Our target is a ketosteroid isomerase from Anaerolineales, with this sequence: MSREQIEQTVSDYFAAIRSMDGQAFVAVFAADAVSHDPVGAPPVSGYDDLRKFFKGMESTFSQLIMTETAVYINKNEAAVHWQAEGTGQNGKTTVFSGINLFTCNDEGKISSLRAYWDPRAMLAQLKG

Our binder is a nanobody, and it starts out like this: EVQLVESGGGLVQAGGSLRLSCVASGIDVGIDTMAWYRQPPGNERDWVATIGVFYKAYADSVKGRFTVSRDNAKNTLYLQMNSLEPEDTATYYCWDEHTKIWGQGTLVTVSS

We number residues sequentially along each chain, without an antibody numbering scheme. The structures and the effects on binding all come from computation, and none from experiment.

Let's look at the site. On one side, a target helix presents P119, R120, L123, A124 and K127. The binder's I31, in CDR1, lies along it, while D28 and D32 form salt bridges with target K127 and R120, respectively. The binder's H98, in CDR3, also rests against R120.

CDR2 covers the remainder. Binder V53 meets target P119 and L123, and binder F54 sits among target F53, G56, M57, T60, F61 and W117. Binder T50 and Y55 lean on the target loop around P42. Each round edits the baseline, meaning the best design so far.

## Round 1: I31->Q

Introducing I31->Q leaves the predicted affinity about unchanged. Glutamine keeps contact with target R120 and A124 and hydrogen-bonds to the R120 backbone, but gives up L123 and K127. Elsewhere, binder Y55 gains a hydrogen bond to target D49. The polar gains may simply offset the lost packing, and we keep isoleucine.

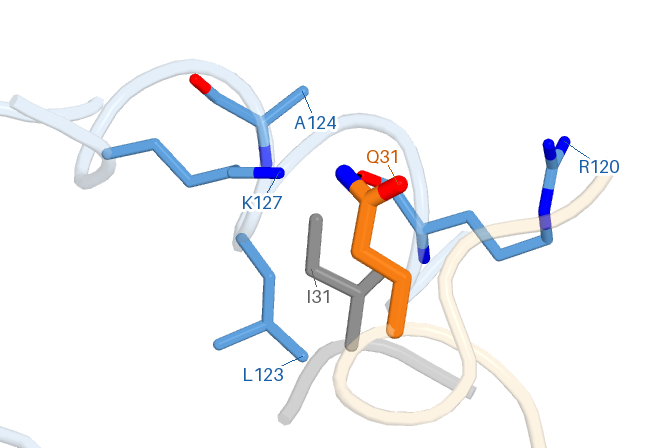
I31->Q beside target R120, L123, A124 and K127, with the old side chain gray, the new one orange and target residues blue. Only one of the repeated predictions is pictured each time, with dashes for its possible hydrogen bonds; a bond that most other predictions lack is treated as absent in the text.

## Round 2: D32->R/E97->Y

D32->R/E97->Y, placed in the baseline, shifts predicted binding sharply for the worse, and the complex cannot be modelled reliably. Binder D32 had paired with target R120, while E97 only grazed target G40. Putting arginine opposite arginine is a plausible cause, but we cannot separate the two edits. Both are dropped.

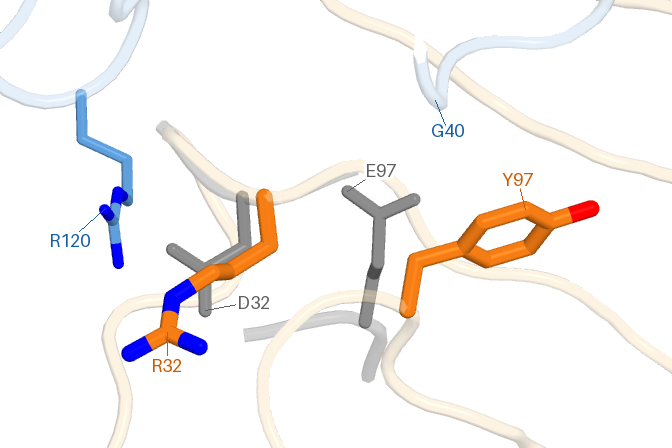
D32->R/E97->Y with target G40 and R120.

## Round 3: F54->L

If we make F54->L, the binder is expected to bind far worse, with no dependable placement on the target. Leucine is hydrophobic too, but smaller and without a flat ring. It probably cannot fill the space among target F53, M57, F61 and W117 as phenylalanine does, so F54 stays.

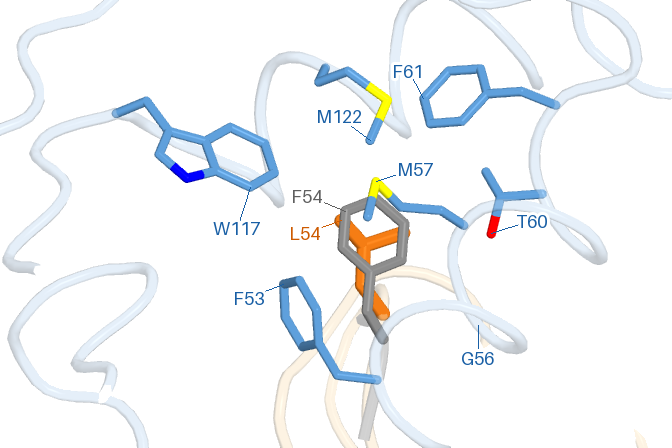
F54->L amid target F53, M57, F61 and W117.

## Round 4: V53->A

The V53->A variant is predicted to bind better. Valine pressed against target P119 and L123, whereas alanine only brushes those residues and T60. So less contact can be an advantage: perhaps a branched side chain crowds this spot next to binder F54. A53 joins the baseline.

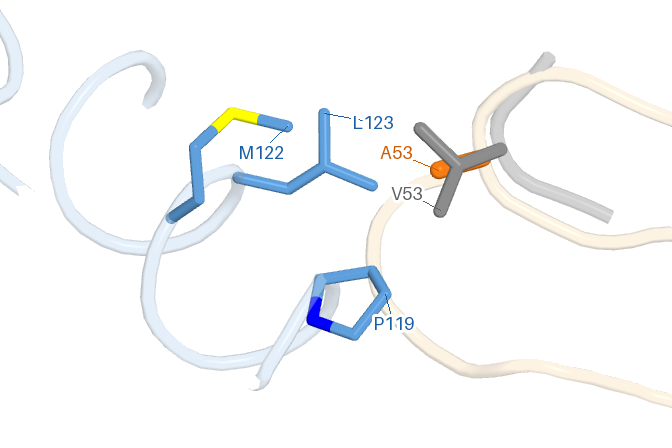
V53->A near target P119, M122 and L123.

## Round 5: I31->R

With I31->R, predicted binding weakens. Like glutamine, arginine touches target R120 and A124 and loses L123 and K127. But it makes no compensating hydrogen bond, and it brings a positive charge close to R120, which likely explains the difference. We keep I31.

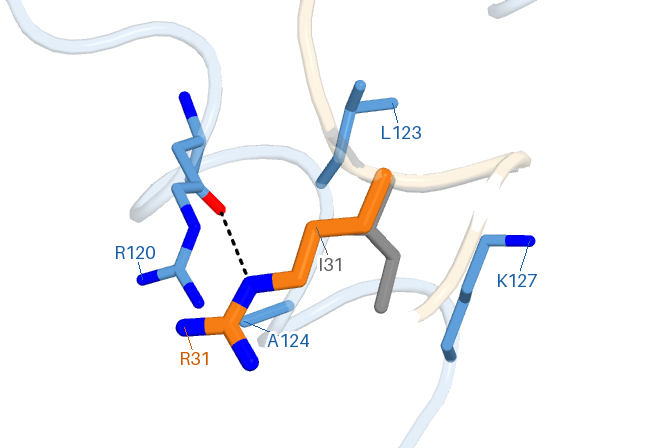
I31->R alongside target R120, L123, A124 and K127.

## Round 6: Y55->R

Computationally, the binder carrying Y55->R binds far better than the baseline. Tyrosine lay against target A41 and P42. Arginine hydrogen-bonds to the backbone of target P42 and P43 and settles against target V44 and F53. That suits this loop, since proline offers a carbonyl oxygen but has no backbone hydrogen to donate. We carry R55 forward.

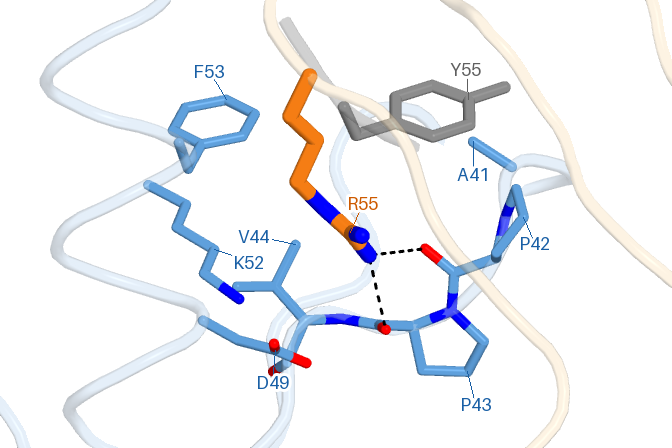
Y55->R with target A41, P42, P43, V44, D49 and F53.

## Round 7: R55->K

Introducing R55->K lowers the predicted affinity. Lysine holds on to target V44 and the P43 backbone, and even forms a salt bridge with target D49. However, it loses the P42 hydrogen bond and the contact with target F53, and binder W47, a framework residue, comes away from P42. Positive charge alone seems insufficient, so arginine stays.

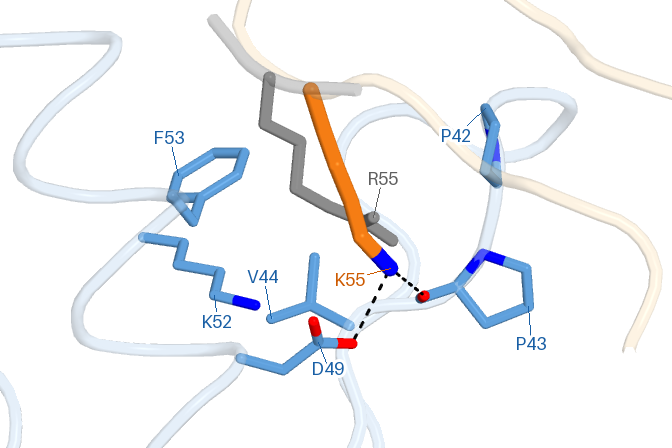
R55->K with target P42, P43, V44, D49 and F53.

## Round 8: I31->V/D32->T

I31->V/D32->T shifts predicted binding strongly in the unfavorable direction, leaving no trustworthy model of the complex. Valine shortens the side chain lying along the target helix, and threonine removes the charge that paired with target R120. Either or both could be responsible, and we keep neither.

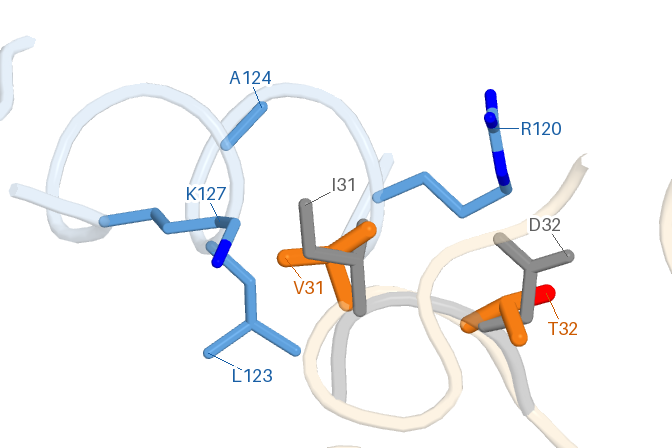
I31->V/D32->T facing target R120, L123, A124 and K127.

## Round 9: R55->N

If we make R55->N, the binder is expected to bind worse. Asparagine retains the P42 backbone hydrogen bond and touches target F53, but no longer reaches P43 or V44. Binder W47 again loses P42. Lysine and asparagine each seem to do only part of arginine's job, and R55 remains.

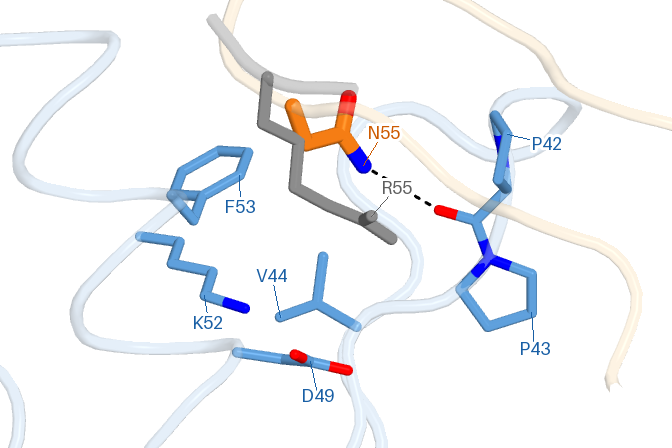
R55->N with target P42, P43, V44 and F53.

## Round 10: H98->K

The H98->K variant is predicted to bind worse. Lysine lies against target R120 as histidine did, but now places a full positive charge beside it. Repulsion may contribute, as may the loss of the ring. We keep histidine.

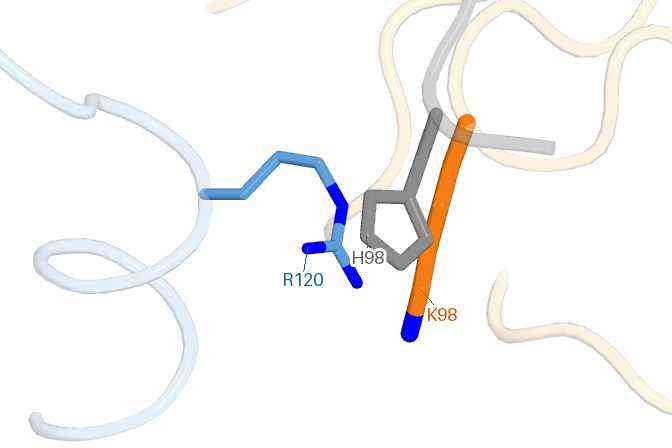
H98->K next to target R120.

## Round 11: I31->D

With I31->D, predicted binding weakens greatly, and the binder's position becomes uncertain. You might expect an acid to suit target R120 and K127. But isoleucine also covers L123 and A124, and a short, charged side chain probably pays heavily for being buried there. The baseline stands.

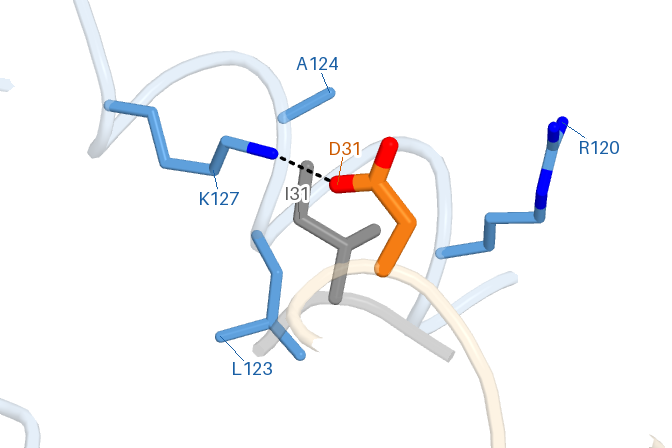
I31->D by target R120, L123, A124 and K127.

## Round 12: H98->L

Computationally, the binder carrying H98->L binds far worse than the baseline. Leucine still touches target R120. Elsewhere, binder R55 gains a salt bridge with target D49, and binder W47 loses P42. Since neutral leucine fares worse than lysine, repulsion cannot be the whole story at this position. The edit is dropped.

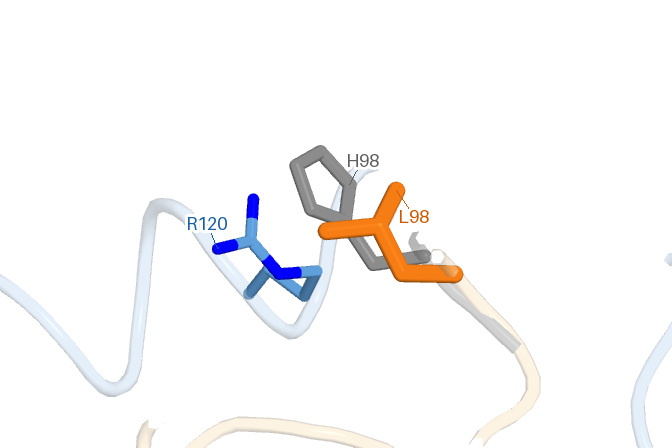
H98->L next to target R120.

## Round 13: H98->Q

Introducing H98->Q greatly lowers the predicted affinity. Glutamine also rests against target R120, so the contacts do not explain the drop. What lysine, leucine and glutamine all lack is histidine's flat ring, which may fit against arginine particularly well. H98 stays.

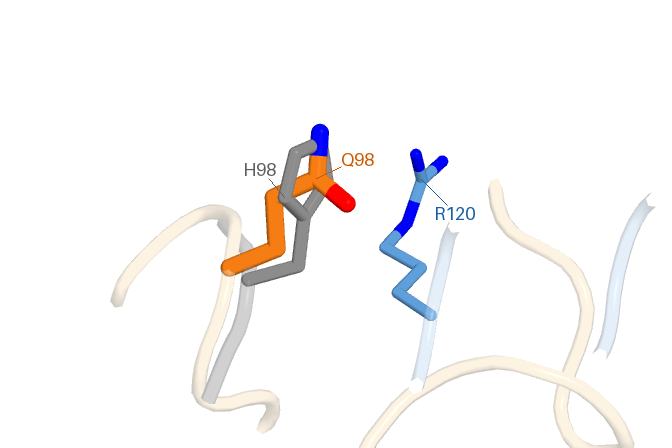
H98->Q next to target R120.

## Round 14: I31->V/A53->I

I31->V/A53->I, placed in the baseline, shifts predicted binding far downward. Valine keeps target L123 and K127 but loses R120 and A124. Isoleucine at binder position 53 extends beyond L123 to target P119 and M122.

Nearby, binder F54 loses M122, W47 loses P42, and R55 trades its P42 hydrogen bond for the D49 salt bridge. Crowding at 53 would agree with round 4, although the shorter residue at 31 could matter too. We discard both.

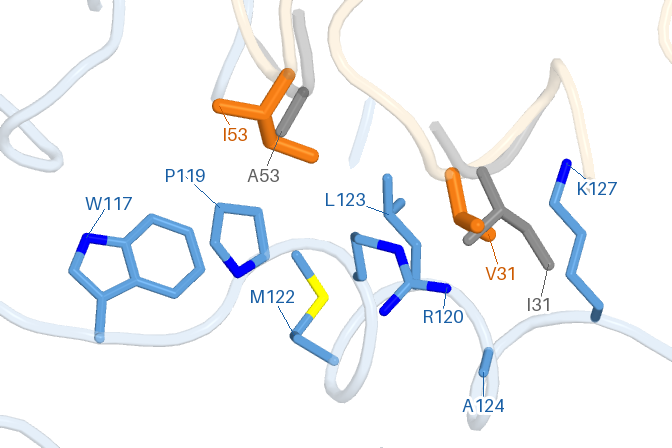
I31->V/A53->I along target P119, R120, M122, L123, A124 and K127.

## Round 15: G52->T/K100->E

If we make G52->T/K100->E, the binder is expected to bind better. Neither original residue had a lasting contact with the target. Threonine now just brushes target P42, glutamate stays clear, and binder R55 gains the salt bridge with target D49.

That bridge also appeared in losing variants, so the contacts offer no clear explanation. Threonine might steady CDR2, or the more negative charge might suit the target's basic helix. We cannot credit either edit alone, and both enter the baseline.

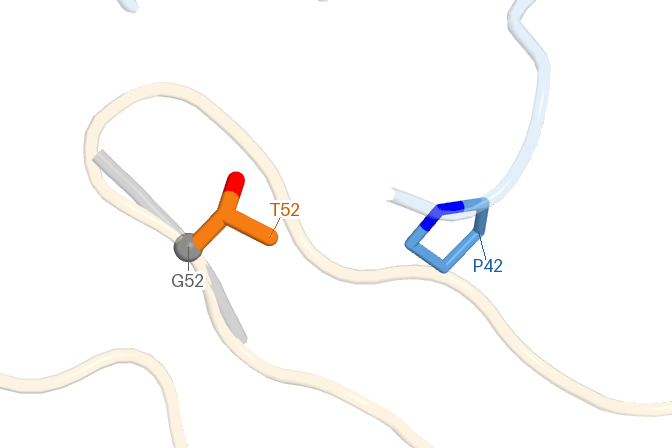
G52->T near target P42.

## Round 16: T50->N

The T50->N variant is predicted to bind far worse. Asparagine still touches target P42, but binder W47 no longer does. Threonine's methyl group may suit the proline ring better than a polar amide, and may help seat W47 too. We keep T50.

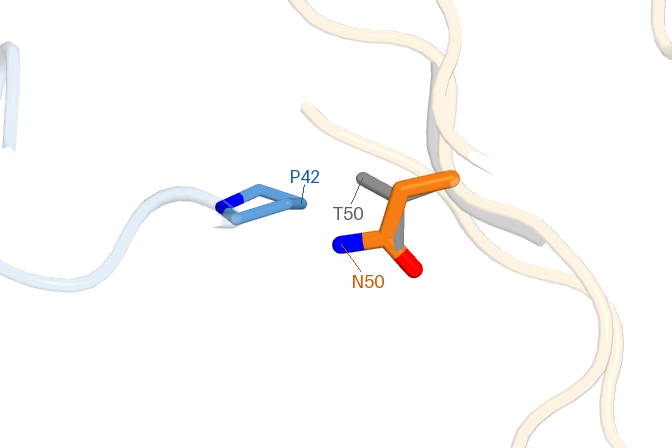
T50->N beside target P42.

## Round 17: D32->F

With D32->F, predicted binding weakens drastically, and no convincing bound arrangement emerges. Phenylalanine cannot make aspartate's salt bridge with target R120, and it adds considerable bulk. This time position 32 changes alone, which supports the idea that the small acidic residue matters. D32 stays.

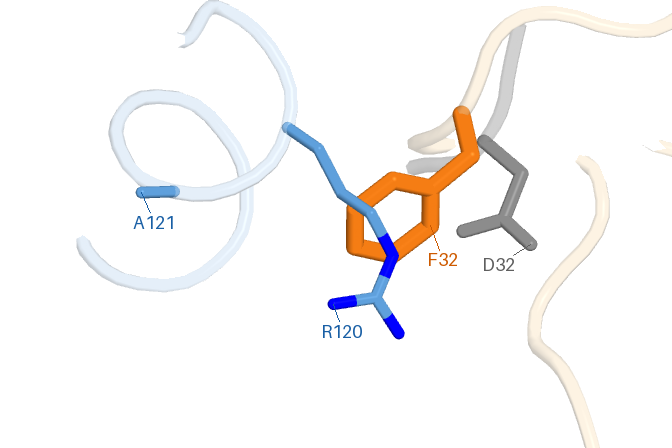
D32->F near target R120 and A121, with the variant laid onto the earlier design's pose.

## What this target wants

The best design is the one from round 15, carrying G52->T/V53->A/Y55->R/K100->E. Its interface is modelled with confidence, and it is predicted to bind far better than our starting nanobody.

Here is its sequence: EVQLVESGGGLVQAGGSLRLSCVASGIDVGIDTMAWYRQPPGNERDWVATITAFRKAYADSVKGRFTVSRDNAKNTLYLQMNSLEPEDTATYYCWDEHTEIWGQGTLVTVSS

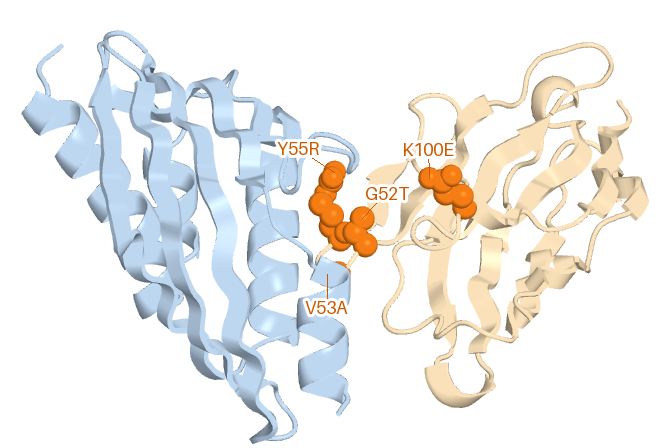
The whole final complex, with the target pale blue, the binder pale orange and the side chains that differ from the start as orange spheres.

Along the target helix, the predictions favor aspartate at binder position 32 and histidine at 98, both facing target R120. D28 pairs with target K127, though we never vary it. Position 31 suits isoleucine, with glutamine about equal, while both charged replacements fare worse.

In the middle, they favor phenylalanine at binder position 54, among the target's aromatic and methionine side chains, with a small alanine beside it at 53. At the target's proline loop, they favor arginine at 55, which in the final model reaches the P42 backbone, V44, F53 and D49. Binder T50, W47 and A57 rest against P42, and T52 and E100 are supported only as a pair.

The predictions argue against removing the acid at 32, burying a charge at 31, adding bulk at 53, or replacing T50, F54, R55 or H98 with the alternatives we have seen. They also caution against judging an edit by a new contact alone, because here an added salt bridge can accompany weaker predicted binding, and a smaller side chain can improve it.